# Minibinder substitutions against a Eubacteriales arylsulfatase regulator

The target was an arylsulfatase regulator from Eubacteriales, possibly a single domain of the full protein. The starting binder was a 74-residue miniprotein.

Target sequence: MAEKYPLLKKFHKPEFKGINHLVQTGELYLPSYDTCPACKTEWVFDLYGDIYGCTATTGQNQYKLGTYFPVFQLEANEVKEWQERSVLTIPECQDCEVSLICGGGCGAVAKDRLGKVQAPDCHPIKELLTIGLNYYGEDLLKIG

Starting binder sequence: QREIEIDGVPIRIERPPNHPDGRLLSFDAAALDRLSLERLAQVAALLGEDYVIVIANVEDPERAARRFGRRFRQ

Backbone model:
Amino acid sequence: MAEKYPLLKKFHKPEFKGINHLVQTGELYLPSYDTCPACKTEWVFDLYGDIYGCTATTGQNQYKLGTYFPVFQLEANEVKEWQERSVLTIPECQDCEVSLICGGGCGAVAKDRLGKVQAPDCHPIKELLTIGLNYYGEDLLKIG
Amino acid sequence: QREIEIDGVPIRIERPPNHPDGRLLSFDAAALDRLSLERLAQVAALLGEDYVIVIANVEDPERAARRFGRRFRQ
Repeated sequence: MAEKYPLLKKFHKPEFKGINHLVQTGELYLPSYDTCPACKTEWVFDLYGDIYGCTATTGQNQYKLGTYFPVFQLEANEVKEWQERSVLTIPECQDCEVSLICGGGCGAVAKDRLGKVQAPDCHPIKELLTIGLNYYGEDLLKIG
Repeated sequence: QREIEIDGVPIRIERPPNHPDGRLLSFDAAALDRLSLERLAQVAALLGEDYVIVIANVEDPERAARRFGRRFRQ
């Protein structure tokens, strides 16, 4: 396969959970209790009358939250689990040192892998921060 | 990714990451009373059958759902 645009690597600015943002602006991101908008600020209504909590789950029967046609119905207990999900309610996140940088991850991934929404979607946040500090080391020294 | 305006409401048109043949039509829930759902449905029909409607900042999903349910009675 032909090599992609050769300058792409110069434009690749990995975030490393906010280290690039710190380099660019001099500020850290605000703490995040919850990175997943499903059933909180985001809702999906498809062409078949079905309701989902986000685009990542749309069309997958195991994630269907209800219907809006012909009759409005929601799986109230499931919706409540999505709405209450945060690093404050996920047991494994309550003791996690980086929970407020992480925000608990994706609820759909958690449910797929661990069978419940109130479970973490863990990423190697400490490792990403370490790599980011090394990758942007010289740039970070310039922020002063 | 494209943005259009219907009745003064910005509508974002995107390709969903998990459904490359689909389209997302998203807008802020505060605009529900201003937005002509008939005009939105006409735009969605031009995009094909695999569109979904994403509403941001929804406080009352049942009210939003009832407005979209009326679209099935054309």

The site centred on an exposed target strand containing W43 and F45, with L47, Y68, F69 and F72 in nearby loops. The binder's fourth strand paired with it through backbone hydrogen bonds, while its third helix lay against the aromatic side chains.

All structures and binding effects here were computed and would need experiments to confirm them. Each candidate was compared with the parent, the best design up to that point. Substituted positions are always the binder's.

## I to V at position 55, R to H at position 71

This candidate gave a predicted gain and became the parent. V55, on the pairing strand, kept isoleucine's backbone hydrogen bond to target W43 and its contact with F45. Valine is smaller but similarly suited to strands. Helix position 71 had no lasting target contact as either residue, so the contacts did not explain the gain.

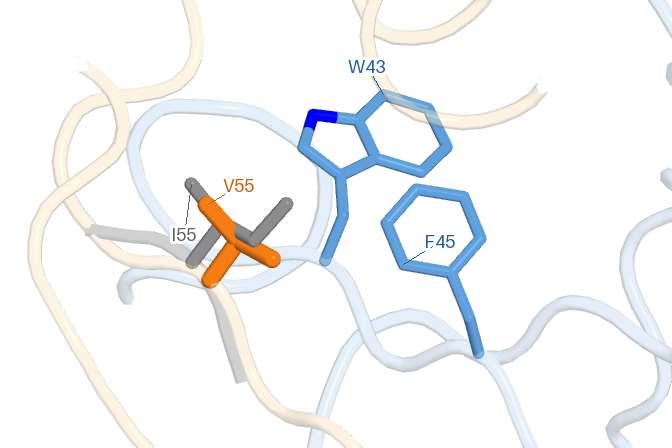
I to V at position 55 beside target W43 and F45, with the old side chain gray, the new one orange and target residues blue. Only one of the repeated predictions is pictured each time, with dashes for its possible hydrogen bonds; the text counts only contacts that most of the models share.

## A to R at position 65, F to V at position 68

Predicted binding was far weaker, and the parent was kept. On the helix, A65 had sat against target F45, Y68 and F72, and F68 against F45 and Y68. The candidate could not be placed reliably. A long, charged arginine may have crowded this aromatic patch, while valine may have covered too little of it.

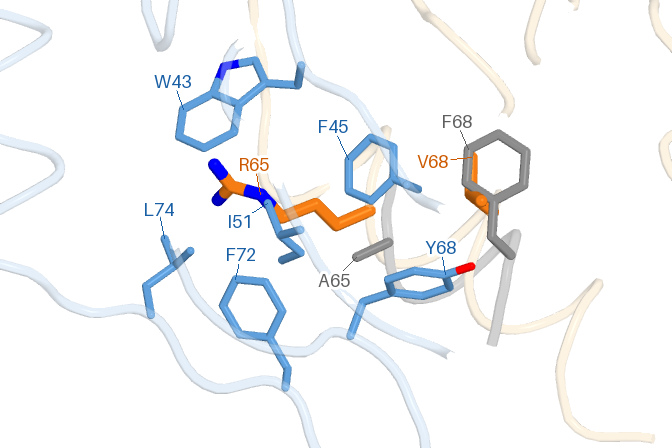
A to R at position 65 and F to V at position 68, with target F45, Y68 and F72.

## Y to H at position 51, A to S at position 56, E to D at position 62

The result was a predicted loss, leaving the parent in place. Strand residues Y51 and A56 had respectively rested on target L47 and grazed T41, while helix residue E62 had met target F72. Smaller side chains at 51 and 62 might have reduced that packing, but the binding arrangement was too uncertain to tell.

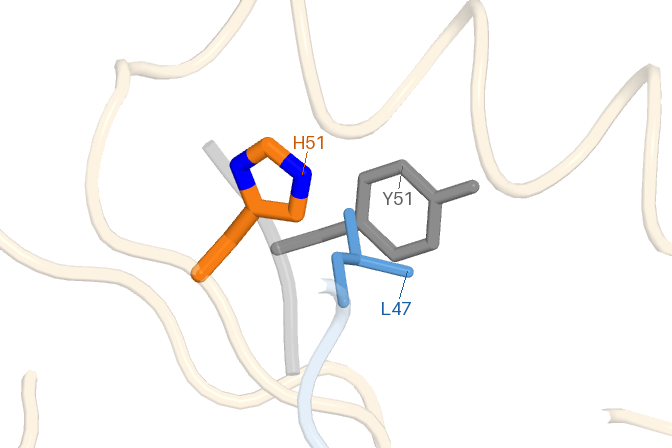
Y to H at position 51, with target L47.

## N to H at position 18, A to S at position 56

Predicted binding was stronger, and both substitutions were carried forward. Loop residue N18 had hydrogen-bonded to the backbone of target A56, whereas H18 made no persistent contact in this model. Binder S56 only brushed target T41, as alanine had. These contacts offered no explanation for the gain.

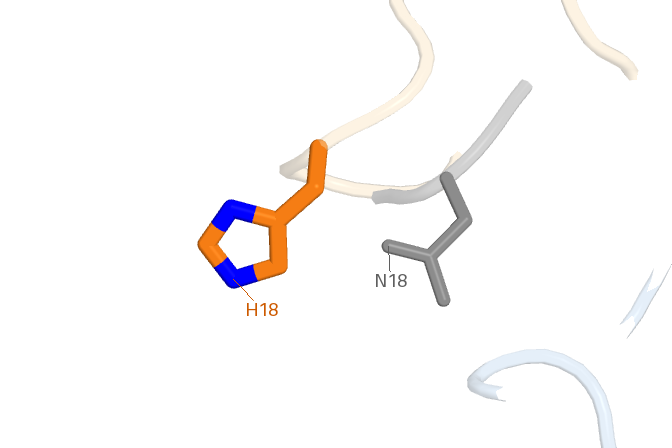
N to H at position 18, with the old binder laid onto the new pose and no target residue close enough to draw.

## E to P at position 49, F to L at position 72

This pair brought a predicted loss and was dropped. Loop position 49 stayed in marginal contact with target L47. Binder F72, just beyond the helix, had reached target L47 and Y68, while leucine met Y68 and F69. Losing the broad aromatic ring may have mattered, as may stiffening the other loop with proline.

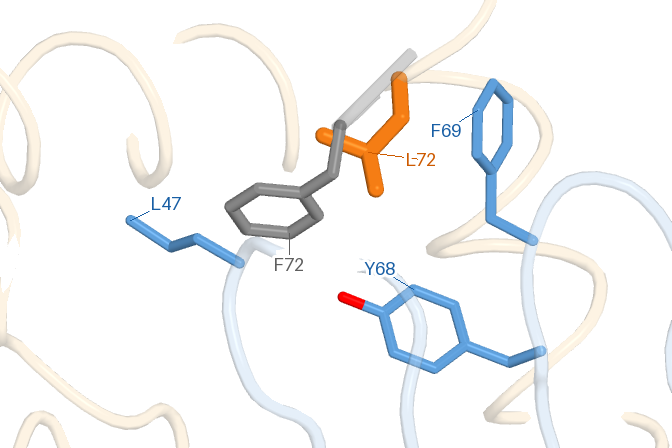
F to L at position 72, with target L47, Y68 and F69.

## P to I at position 61, R to P at position 73

Predicted binding was essentially unchanged, so the parent stayed. Helix residue P61 had touched target W43, and isoleucine also reached F45, F72 and L74. Near the binder's end, R73 had only skimmed target F69, whereas proline settled against Y48, G49, Y68 and F69. However, binder A64 and A65 lost target F45, and binder F72 lost L47, which may have offset the new packing.

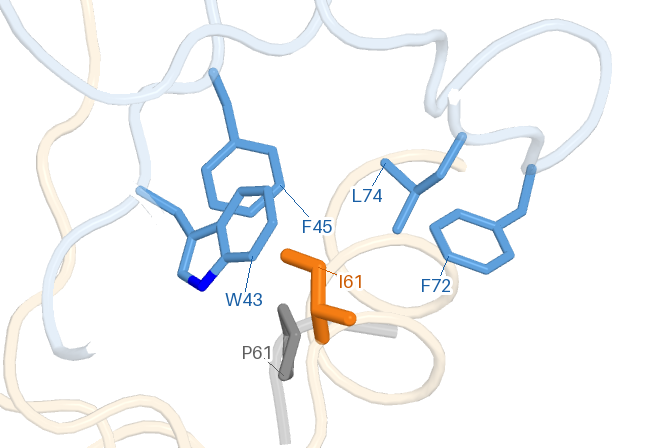
P to I at position 61, with target W43, F45, F72 and L74.

## I to V at position 53, F to Y at position 68

A large predicted loss ruled this candidate out. V53 preserved the strand's backbone hydrogen bond to target F45. The binder's new tyrosine still met F45 but lost phenylalanine's contact with target Y68. Its hydroxyl may have suited the nonpolar patch poorly, or the shorter valine may have loosened the binder's own packing. New contacts between binder H18 and target Q60 did not compensate.

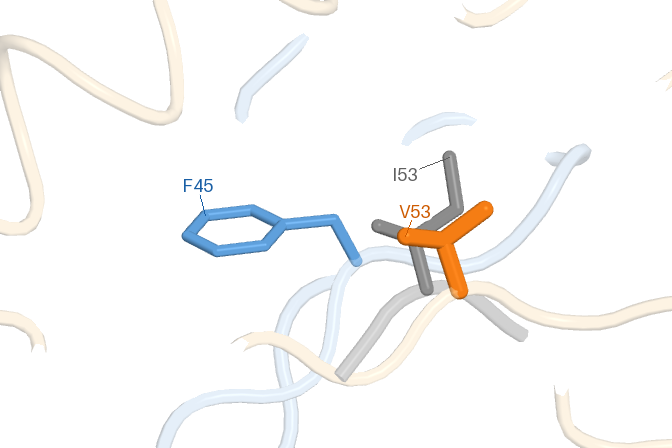
I to V at position 53, with target F45.

## I to Y at position 53, V to Q at position 55

Predicted binding weakened sharply, and neither substitution was kept. The backbone hydrogen bonds from binder 53 to target F45 and from binder 55 to W43 both disappeared. Y53 instead lay against target T58, and Q55 against E42. Replacing branched, strand-favoring residues with a bulky ring and a polar chain probably disrupted the pairing, even though those bonds involved only backbone atoms.

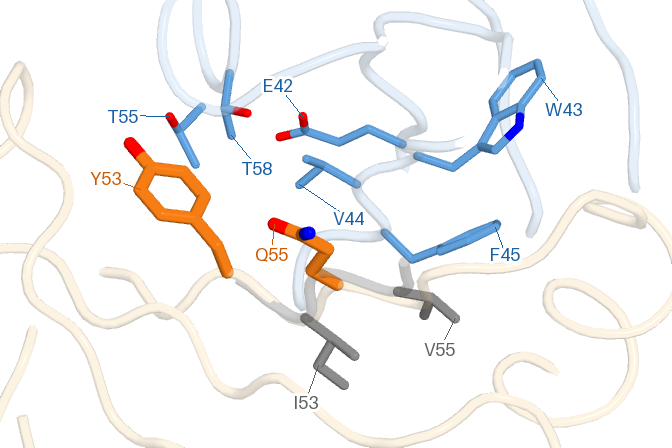
V to Q at position 55 and I to Y at position 53, with target E42, W43, F45 and T58.

## P to V at position 61, A to V at position 65

The parent was retained after a large predicted loss. V61 still touched target W43, and V65 still met F45, Y68 and F72, although binder D50 lost a hydrogen bond to target Y48. The contacts explained little. Valine is less favorable in helices than alanine, and its extra bulk at 65 may have strained a close fit.

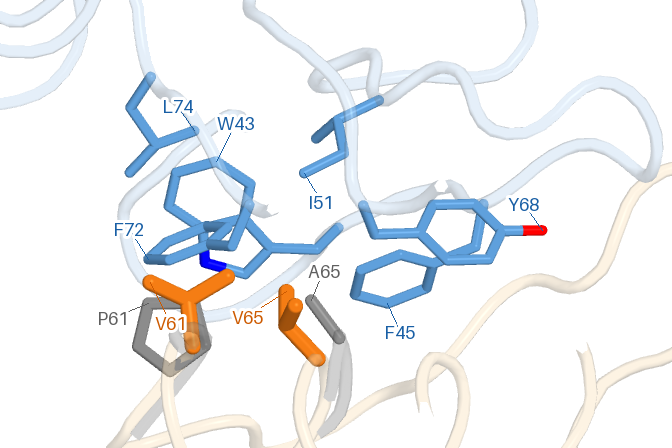
A to V at position 65 and P to V at position 61, with target W43, F45, Y68 and F72.

## N to Q at position 57, A to F at position 65

Predicted binding was much weaker, so the parent stood. Loop residue N57 had extended the strand pairing through a backbone hydrogen bond to target T41. No dependable bound structure emerged for the candidate. Phenylalanine matched the aromatic patch chemically but may have been too large for alanine's place.

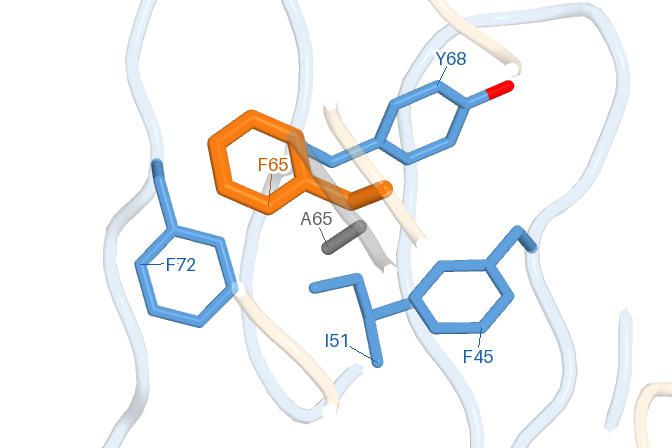
A to F at position 65, with target F45, Y68 and F72.

## E to P at position 49, F to L at position 72, R to P at position 73

This combination produced a predicted loss and was set aside. P49 grazed target Y48 instead of L47, and L72 kept L47 and Y68 while adding F69. P73 lost arginine's faint contact with F69 and formed nothing stable. Proline's packing at 73 therefore seemed to depend on its surroundings, and it did not rescue the other two substitutions.

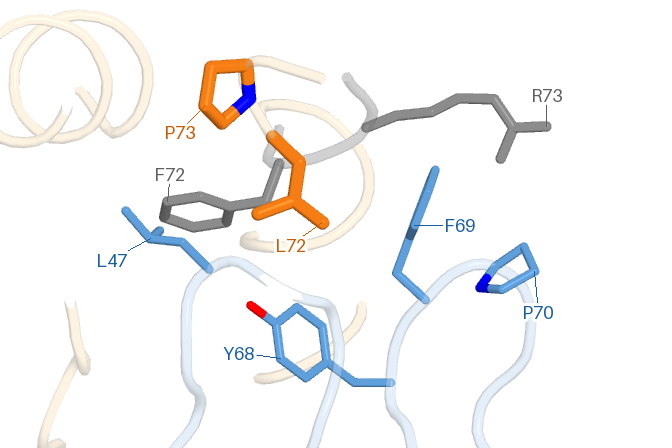
F to L at position 72 and R to P at position 73, with target L47, Y68 and F69.

## V to Y at position 54, E to W at position 62, F to L at position 68

The predicted loss was large, and the parent remained. Strand residue V54 had touched target E42, and tyrosine added a hydrogen bond to it and reached V44 and T55. W62 kept the contact with target F72, and L68 those with F45 and Y68. The richer contacts did not account for the loss, though either new ring might have introduced strain.

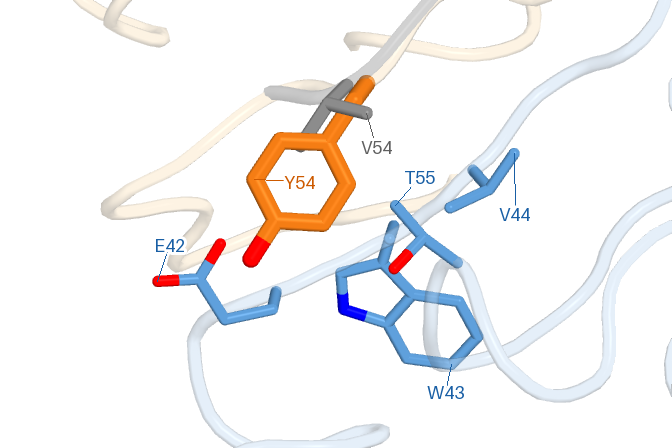
V to Y at position 54, with target E42, V44 and T55.

## L to R at position 24, A to M at position 65

Predicted binding fell steeply, and the candidate was discarded. R24, on the third strand, met target T55 as leucine had, but brought a charge. M65 kept target F45 and F72, left Y68, and reached W43, I51 and L74. Meanwhile, binder Y51 lost target L47 and binder A64 lost F45, suggesting that methionine's length may have displaced its neighbours.

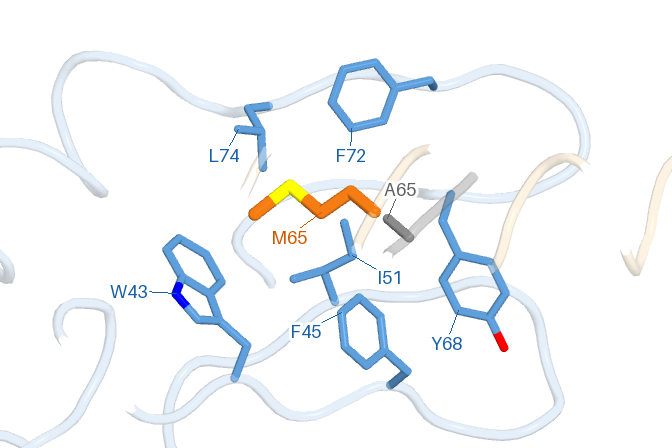
A to M at position 65, with target W43, F45, I51, F72 and L74.

## N to T at position 57, E to K at position 62

Here too the predicted loss was large, and the parent was kept. T57 preserved the backbone hydrogen bond to target T41, and K62 still touched target F72, but binder V58 lost W43. Threonine may have reshaped the loop. The charge reversal at 62 may also have been unfavorable, although glutamate had shown no salt bridge to the target.

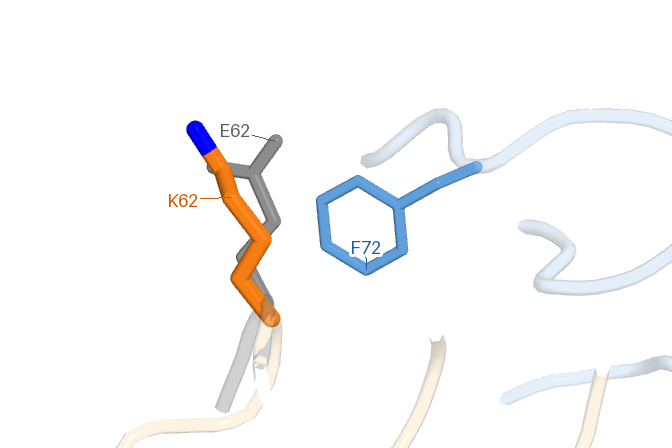
E to K at position 62, with target F72.

## E to Q at position 62, A to P at position 65

Predicted binding was far weaker, and the parent carried on. Both original residues had faced target F72, with A65 also meeting F45 and Y68. The candidate's position on the target was unresolved. Proline cannot donate a helical backbone hydrogen bond, so distortion of the helix was a plausible cause.

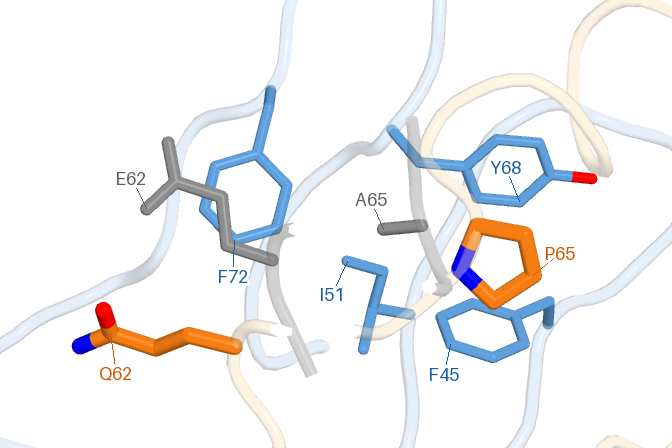
A to P at position 65 and E to Q at position 62, laid onto the earlier design's pose, with target F45, Y68 and F72.

## E to D at position 49, Y to R at position 51, E to Y at position 62

These substitutions gave a predicted loss and were not adopted. D49 lost glutamate's slight contact with target L47, and R51 merely brushed D46 and L47, where tyrosine had packed against L47. Y62 kept target F72, but binder A65 lost F45. Poorer nonpolar coverage may have outweighed new hydrogen bonds from binder H19 to target T58 and binder V58 to W43.

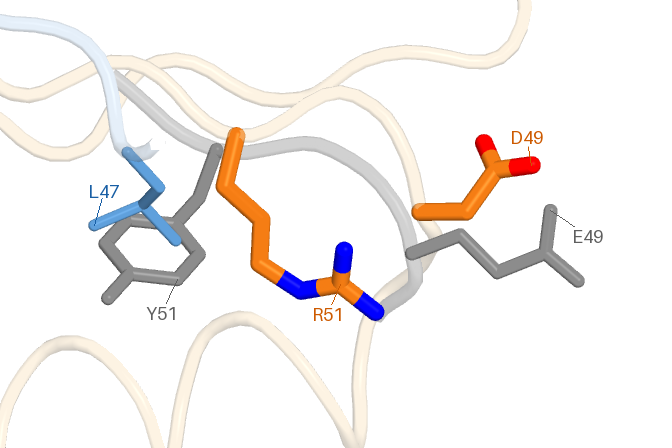
Y to R at position 51 and E to D at position 49, with target L47.

## V to A at position 52, F to L at position 68, R to P at position 73

A predicted gain made this candidate the new parent. Strand residue V52 had met target V44 and T58, whereas alanine sat against D46, and binder V54 picked up V44 and T55. L68 preserved phenylalanine's contacts with target F45 and Y68. P73 exchanged arginine's glancing contact for packing against target L47, Y48, G49, Y68 and F69.

Some contacts were lost, including binder D50's hydrogen bond to target Y48. Smaller side chains may have let the strand and tail settle closer, but no substitution could be credited alone: L68 and P73 had each appeared in candidates that did not improve.

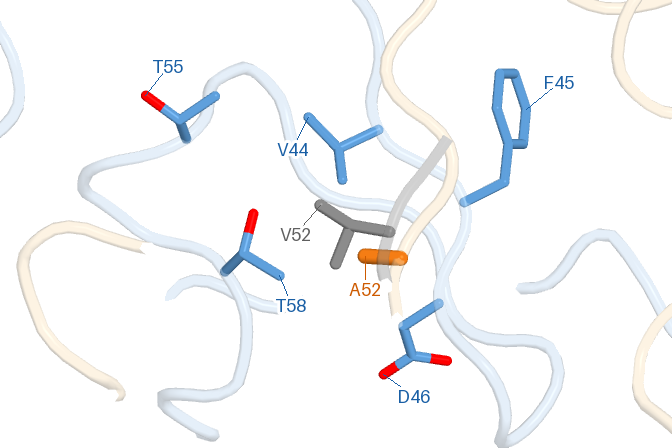
V to A at position 52, with target V44, D46 and T58.

## E to P at position 49, Y to T at position 51

Predicted binding was about the same, and the parent was retained. P49 lightly touched target L47 and Y48, where glutamate had no regular contact. T51 still packed against L47 but lacked the parent's backbone hydrogen bond to it. Binder P73 lost target Y68 while binder A64 regained F45, and such exchanges may have cancelled out.

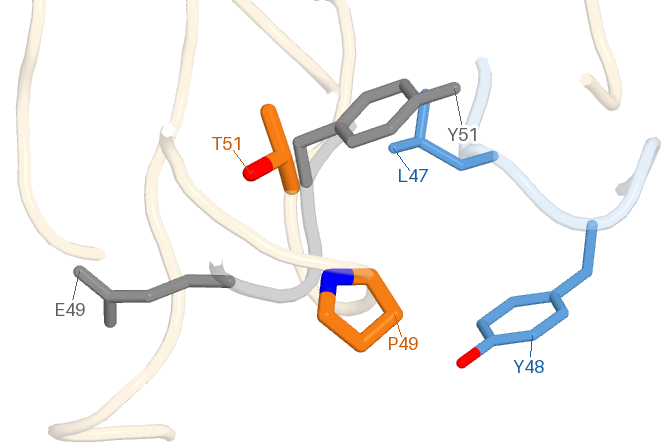
Y to T at position 51 and E to P at position 49, with target L47 and Y48.

## The best design and what the target favors

The best design carried H18, A52, V55, S56, L68, H71 and P73. Its predicted binding was far stronger than the starting binder's, and its interface was modelled with confidence. In that model, H18 hydrogen-bonded to the backbone of target A56, as N18 originally had.

Final binder sequence: QREIEIDGVPIRIERPPHHPDGRLLSFDAAALDRLSLERLAQVAALLGEDYAIVVSNVEDPERAARRLGRHFPQ

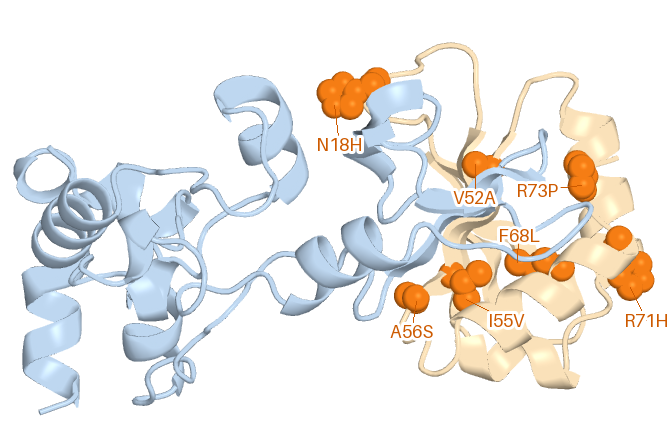
The final complex, with the target pale blue, the binder pale orange and side chains that differ from the start as orange spheres.

The predictions favored intact backbone pairing of binder positions 51, 53, 55 and 57 with target L47, F45, W43 and T41. Compact nonpolar side chains suited the strand's middle, as in A52, I53, V54 and V55, while tyrosine or threonine could cover target L47 from position 51.

Against the aromatic patch, they favored alanine at 65, leucine or phenylalanine at 68, and phenylalanine at 72, with proline at 73 able to add packing in the right setting. Every candidate that replaced A65 showed a large predicted loss, and all those replacing E62 or N57 also lost, though always alongside other substitutions. The predictions thus argued against extra bulk or proline at 65, against large or polar residues in the middle of the pairing strand, and against adding contacts at the expense of the existing fit.